# Fitting a nanobody to a bacterial DUF2007 domain

A single proline, set in a strand of the target and ringed by tryptophans of the starting nanobody, is the landmark of this binding site. The target is a bacterial DUF2007 domain-containing protein. All structures and changes in binding described here are computed, and none has been confirmed by measurement.

Target sequence: MALVKPETFDDKEVTMVYVVGRLSEGKRVEQILSAKAIDYAVDIEPYQSRLLGILPVKHEGIGFYVLSAQVDFCRRVLREAGLVQGLVEEDRD

Starting nanobody: QVQLVESGGGLVQAGGSLRLSCAASGFTSRHQSMWWYRQAPGKEREWVAAISKFGGRTWYADSVKGRFTISRDNAKNTVYLQMNSLKPEDTAVYYCNVILIRSLGDRDSYWGQGTQVTVSA

Co-folded model of the target and the binder:
Amino acid sequence: MALVKPETFDDKEVTMVYVVGRLSEGKRVEQILSAKAIDYAVDIEPYQSRLLGILPVKHEGIGFYVLSAQVDFCRRVLREAGLVQGLVEEDRD
Amino acid sequence: QVQLVESGGGLVQAGGSLRLSCAASGFTSRHQSMWWYRQAPGKEREWVAAISKFGGRTWYADSVKGRFTISRDNAKNTVYLQMNSLKPEDTAVYYCNVILIRSLGDRDSYWGQGTQVTVSA
Repeated sequence: MALVKPETFDDKEVTMVYVVGRLSEGKRVEQILSAKAIDYAVDIEPYQSRLLGILPVKHEGIGFYVLSAQVDFCRRVLREAGLVQGLVEEDRD
Repeated sequence: QVQLVESGGGLVQAGGSLRLSCAASGFTSRHQSMWWYRQAPGKEREWVAAISKFGGRTWYADSVKGRFTISRDNAKNTVYLQMNSLKPEDTAVYYCNVILIRSLGDRDSYWGQGTQVTVSA
């Protein structure tokens, strides 16, 4: 189990890698990251722009955060597992 | 004990500004995403803004985008909502909210008591 407490990442660079709106999809993401021994944190996010960019959002989603150095690896692992709908591309802020 | 206390509401003329505060206790607010909601008389409570625990990401409802700004002062364990260009339709009780997550399926939601904002024409 690699779900870490938020303070574990307090002084580290982290990047959101995936967002889910359903618990069952979130458990799949968790299983994959844990199987690769990747530490991750979760938080509640507005569930909207990551999937389609045009849907109005009044829902809460669960965002998965990993160390930024691991984000490219995490994206590949999740994509290979067929988890693409909530996959977070590079943030342009 | 988790507590959220909103303040800073009041009566203001249309076009005016107010800054709401949400003082948190019983948890460290920078470790949690924080949310603002509002509820006008006779209407359902609606989401207004959110601020992420990581990276300072912010989100806004379309009705307030460009006018409201959410921010956080971690030293004071306080979240703010700066409301500019206020309109009569912004009249509502404003609530802050936090969701504490222990696992993907285990979370608790906490609300403040609210602060009244009244915008006169």

Numbering is sequential along each chain and follows no antibody scheme. The proline is target P46. It follows the strand residues V42 to E45, and nearby lies a helix bearing G26, K27 and E30. Every substitution is in the binder, and each mutant is built on, and compared with, the best design so far.

## 1. R30K+R57E

Binder R30, in CDR1, forms a salt bridge with target D10, while R57, in CDR2, only grazes target M16. In silico, R30K+R57E should leave affinity about the same, and the starting design is retained.

K30 gives up the salt bridge, and E57 lies loosely against target R92 and D93. In this design, neither arginine seems essential.

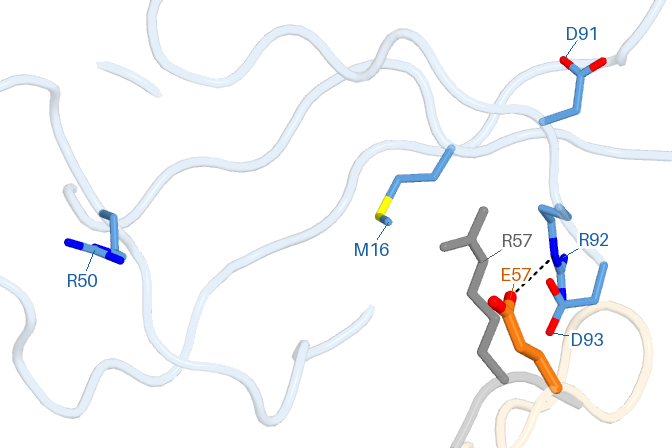
R57E near target M16, R50, D91, R92 and D93, with the old side chain gray, the new one orange and target residues blue. Only one of the repeated predictions is pictured each time, with dashes for its possible hydrogen bonds; the text goes by what most predictions agree on, which may be fewer bonds.

## 2. W35N+L104W

Binder W35, in CDR1, covers target I44, E45, P46 and E60. L104, in CDR3, nestles among target G26, K27, E30, V42, I62 and F64. With W35N+L104W, the complex is predicted to form less readily, so the mutant is dropped.

The binder can no longer be placed reliably on the target. Losing a broad aromatic surface at 35 or crowding the site at 104 could each be responsible.

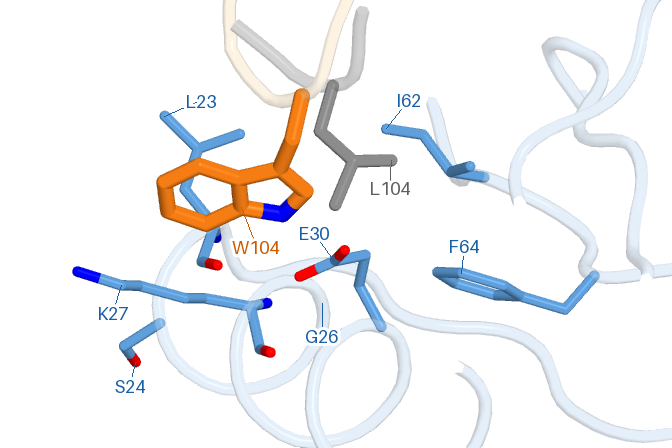
L104W among target L23, G26, K27, E30, I62 and F64.

## 3. S52H+G105L

Binder S52, in CDR2, brushes target D43, and G105, in CDR3, brushes target L23. In the presence of S52H+G105L, modelled binding appears essentially unaffected, and the starting design stays.

H52 hydrogen-bonds to target E45 and Y65, and L105 rests on target L23. However, binder H31, S33 and W35 each lose contact with part of the site, which may cancel the gains.

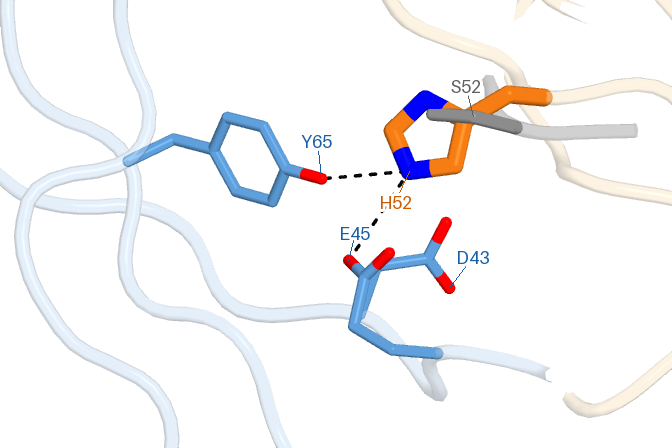
S52H beside target D43, E45 and Y65.

## 4. L104Y

This substitution acts alone on binder L104, which sits between the target's helix and strand residues V42, I62 and F64. The L104Y variant is predicted to engage the target less strongly than the best design so far and is discarded.

Again no dependable placement emerges, this time with W35 intact. The hollow probably suits a compact aliphatic side chain better than an aromatic ring.

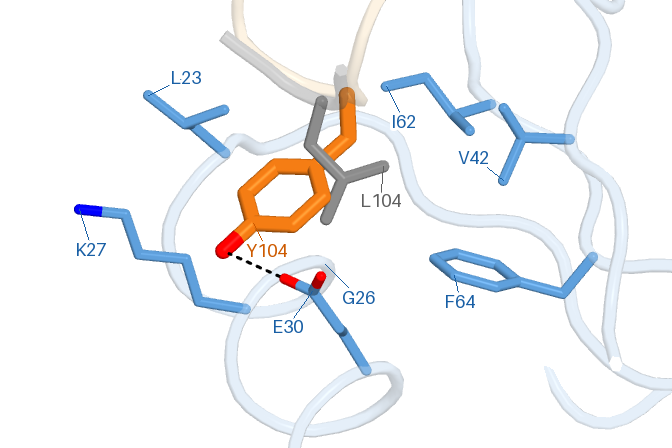
L104Y among target G26, K27, E30, V42, I62 and F64.

## 5. K53R+F54G

In CDR2, binder K53 hydrogen-bonds to target D43 and the backbone of V42, while F54 lies against target V14, A41 and Y65. Carrying K53R+F54G, the binder forms a far stronger predicted interaction, and this mutant becomes the best design so far.

R53 now leans on target Y65. The side chain of binder S52 and the backbones of G54, G55 and G56 all hydrogen-bond to D93, the last residue of the target chain. Removing the ring plausibly lets the loop close around this aspartate, whose carboxylate is a good partner for backbone NH groups. The pair of substitutions shares the credit.

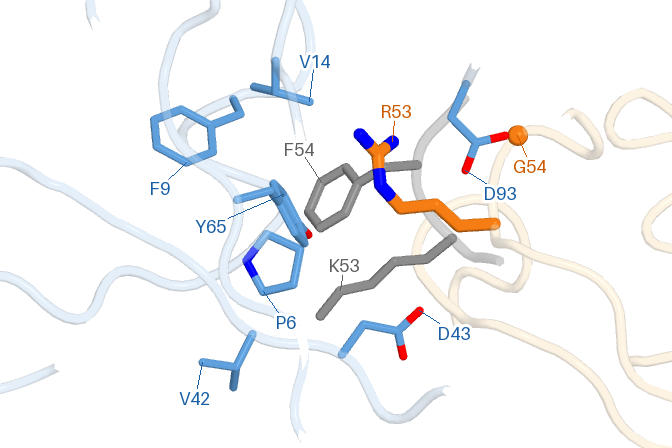
K53R+F54G with target V14, V42, D43, Y65 and D93.

## 6. R107I

Binder R107, in CDR3, makes a salt bridge with target E60. In silico, R107I should lower affinity, and it is not kept.

I107 only skims target I62. Binder Y37 picks up a hydrogen bond to E60, but R57 loses a salt bridge to target D91. A hydrocarbon side chain seems a poor replacement for a positive charge beside this acidic surface.

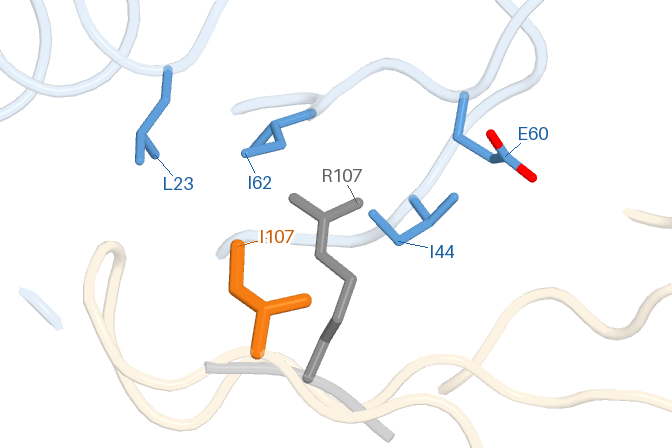
R107I near target L23, I44, E60 and I62.

## 7. G54F+L104I

The backbone of binder G54 bonds to target D93, and L104 contacts target G26, K27, E30, I62 and F64. If the binder undergoes G54F+L104I, its complex is expected to form far less readily. The mutant is dropped.

I104 keeps the leucine's contacts and adds target L23. F54 returns to target V14 and Y65, while binder positions 52, 54 and 55 lose their bonds to D93. The disruption points toward CDR2, although neither substitution is tested alone.

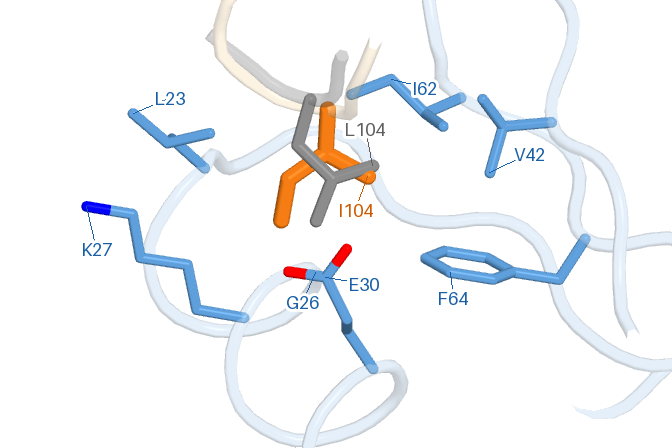
L104I among target L23, G26, K27, E30, I62 and F64.

## 8. I101V+S103A

In CDR3, binder I101 rests on target V42, and S103 lies at the fringe near target L3. In the presence of I101V+S103A, predicted binding appears little changed, and the pair is not adopted.

V101 reaches target V42 and I44, and A103 remains peripheral. Valine preserves the branched, nonpolar character that probably matters against this strand.

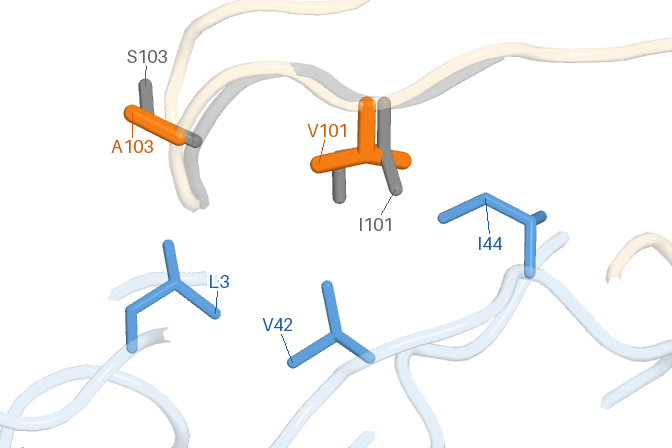
I101V+S103A with target L3, V42 and I44.

## 9. S33G+M34V

In CDR1, binder S33 bonds through its backbone to target D43 and also hydrogen-bonds to the backbone of I44. M34 has no lasting target contact. The S33G+M34V variant is predicted to engage the target less strongly and is set aside.

G33 keeps the bond to D43 but loses the one to I44, and V34 stays out of the interface. The missing hydroxyl may explain the loss, as may altered packing within the nanobody.

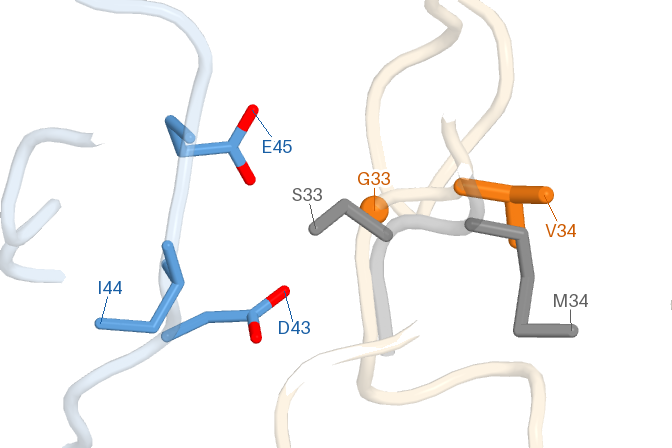
S33G+M34V beside target D43, I44 and E45.

## 10. R57S

In the best design so far, binder R57 forms salt bridges with target E45 and D91. Carrying R57S, the binder makes a weaker predicted interaction, so arginine stays.

S57 merely brushes target D93, and the bridge from binder R107 to target E60 also disappears. Position 57 tolerated glutamate in mutant 1, but it then had no salt bridges to lose. Its value apparently depends on how CDR2 sits.

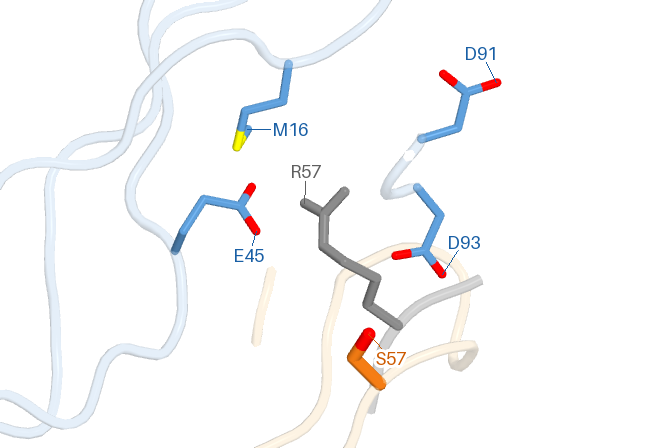
R57S near target M16, E45, D91 and D93.

## 11. G55T

Binder G55 hydrogen-bonds through its backbone to target D93. In silico, G55T should reduce affinity, and glycine is retained.

T55 makes no persistent contact, and the binder shifts, pulling R30 from target D10 and H31 from target P6 and E7. A branched side chain probably cannot fit the turn that glycine allows.

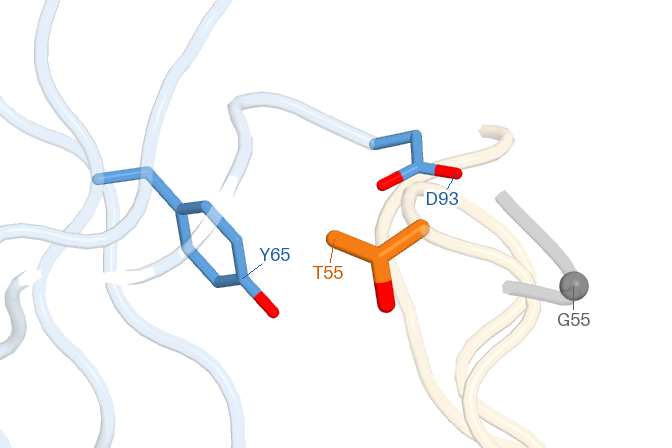
G55T near target Y65 and D93, with the old binder laid onto the new pose.

## 12. Q32Y+G54F

Binder Q32, in CDR1, lightly touches target P6 and D43, while G54 bonds to target D93. With Q32Y+G54F, the complex is predicted to form much less readily, and the mutant is discarded.

Y32 finds no stable partner. F54 spreads over target F9, V14, A41 and Y65 but forfeits the bond to D93, and CDR1 contacts rearrange. Both mutants that restore F54 fare much worse, suggesting that its hydrophobic contacts cannot replace the grip on D93.

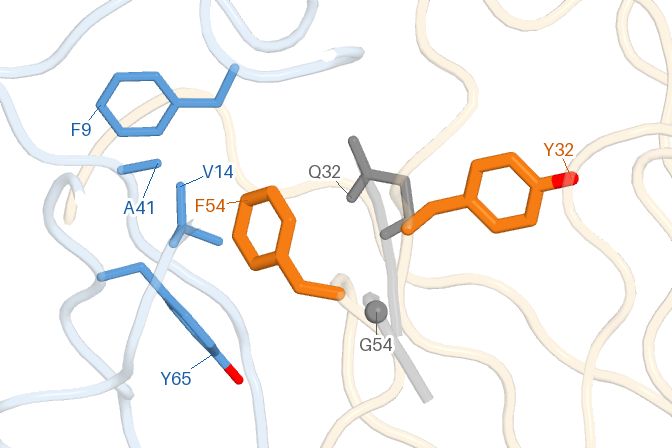
Q32Y+G54F with target F9, V14, A41 and Y65, the old binder laid onto the new pose.

## 13. R57M

Binder R57 bridges target E45 and D91, and methionine is a similarly flexible side chain without the charge. In the presence of R57M, modelled binding appears diminished, so it is not kept.

M57 settles on target M16, but the salt bridges vanish, as does the bond from binder G55 to target D93. Together with R57S, this suggests that the position now needs charge as well as reach.

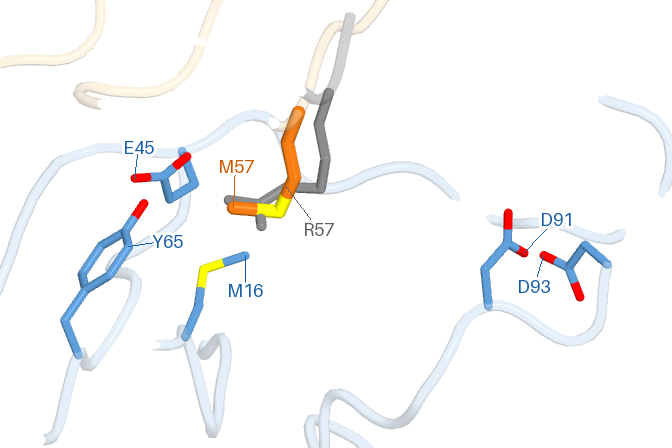
R57M near target M16, E45, Y65, D91 and D93.

## 14. S52L+L104I

Binder S52 hydrogen-bonds to target D93, and L104 occupies the hollow beside the target's helix. The S52L+L104I variant is predicted to engage the target far less strongly and is dropped.

I104 keeps most of the leucine's contacts. L52 cannot bond to D93 and instead meets target P46, while binder A50 loses that proline and W35 loses target E45 and E60. Position 52 is the likelier cause. It accepted histidine in mutant 3, but had no bond to D93 then.

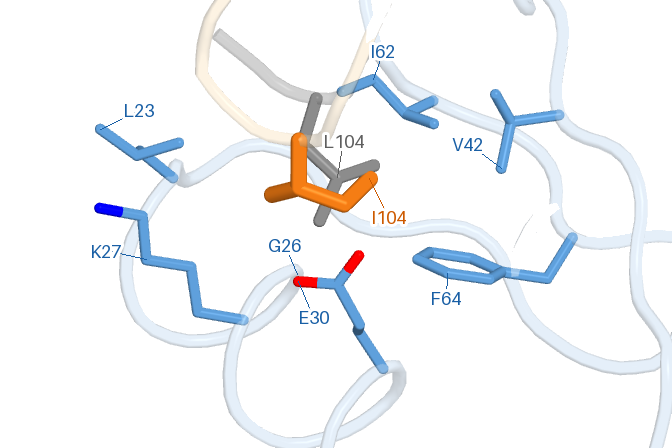
L104I among target G26, K27, E30, V42, I62 and F64.

## 15. R53F+R57K

Binder R53 leans on target Y65, and R57 pairs with target E45 and D91. Carrying R53F+R57K, the binder forms a far weaker predicted interaction, and both arginines stay.

F53 contacts target P6, A41, D43 and Y65, and K57 keeps a bridge to D91 but not E45. Binder S52, G55 and G56 all release target D93. Here too, added aromatic contact coincides with a weakened hold on that aspartate.

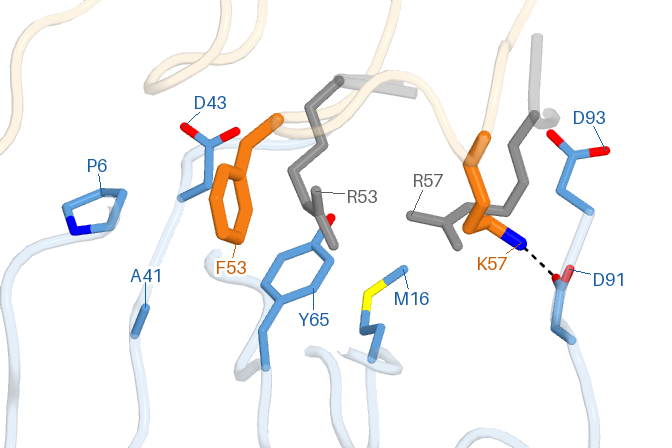
R53F+R57K with target P6, M16, D43, Y65, D91 and D93.

## 16. A50I

Binder A50, at the start of CDR2, sits against target P46. In silico, A50I should lower affinity, and alanine is retained.

I50 still touches the proline, but binder W35 loses target E45, and S52 and G55 lose target D93. The extra bulk probably wedges the surfaces apart.

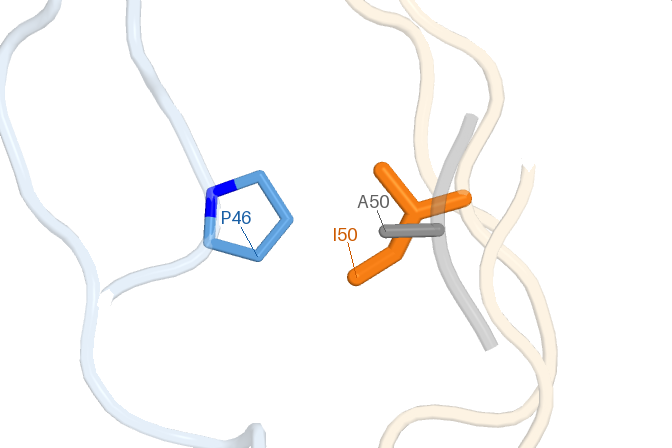
A50I against target P46.

## 17. G105S

Binder G105 makes only glancing contact with target L23. If the binder undergoes G105S, its complex is expected to form more readily, and this mutant becomes the best design so far.

S105 is just as peripheral, and binder R57 trades its salt bridge with target D91 for one with E90. These contacts do not clearly explain the gain.

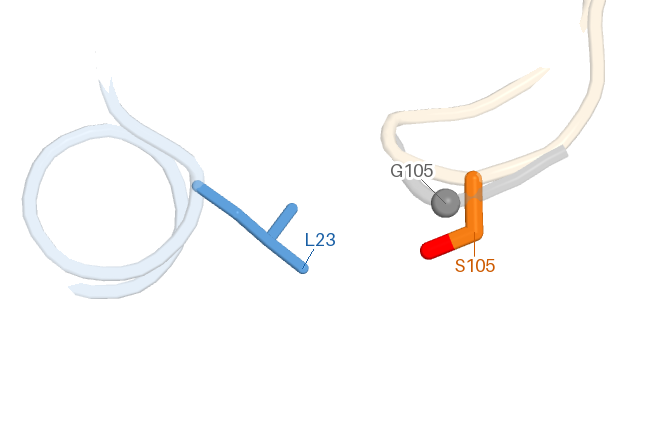
G105S beside target L23.

## 18. Q32N+L104I

Binder Q32 grazes target D43, while L104 now contacts target L23, G26, K27, E30, I62 and F64. In the presence of Q32N+L104I, predicted binding appears enhanced, and both substitutions are carried forward.

N32 and I104 keep the same partners, and framework residue Y37 of the binder gains a hydrogen bond to target E60. The gain cannot be assigned to either substitution. It does show that isoleucine can be accommodated at 104, which supports blaming the CDR2 changes in mutants 7 and 14.

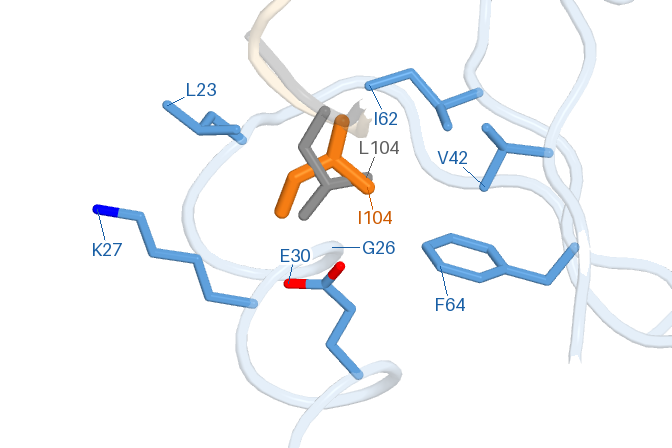
L104I among target L23, G26, K27, E30, I62 and F64.

## What this target wants from a binder

The best design overall carries Q32N+K53R+F54G+L104I+G105S. It is predicted to bind far better than the starting nanobody, through a confidently modelled interface.

Final sequence: QVQLVESGGGLVQAGGSLRLSCAASGFTSRHNSMWWYRQAPGKEREWVAAISRGGGRTWYADSVKGRFTISRDNAKNTVYLQMNSLKPEDTAVYYCNVILIRSISDRDSYWGQGTQVTVSA

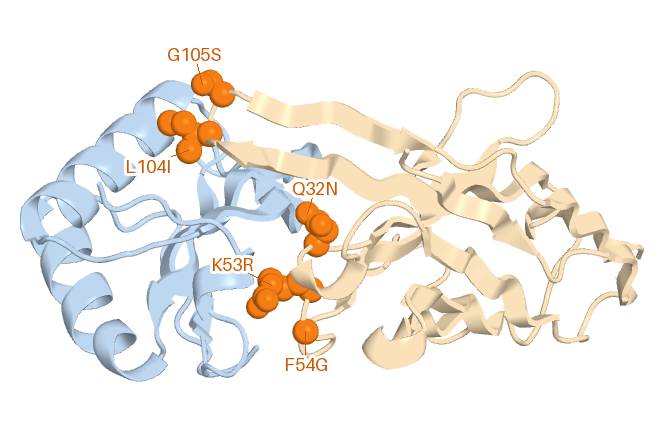
The final complex, with the target pale blue, the binder pale orange and side chains that differ from the start as orange spheres.

Above all, the predictions favor a CDR2 that wraps target D93, with a small hydrogen-bonding serine at binder position 52 and glycines at 54 to 56. On either side of those glycines, R53 rests on target Y65 and R57 pairs with target E45 and nearby acidic residues. Arginine is also preferred to isoleucine at binder 107, although its bridge to target E60 is not a steady feature of the final model.

The target's strand from V42 to P46 is covered by binder W35, W59, a small A50 and the branched aliphatic residues at 99 and 101. Binder S33 supplies hydrogen bonds there, while R30 and H31 hold target D10. The hollow beside the target's helix takes leucine or isoleucine at binder 104, with serine favored next door at 105.

The predictions disfavor an aromatic ring at 104, added bulk at 50, 54 or 55, and an uncharged residue at 57 once its salt bridges have formed. New hydrophobic contacts are a poor trade when they cost the hydrogen bonds to target D93.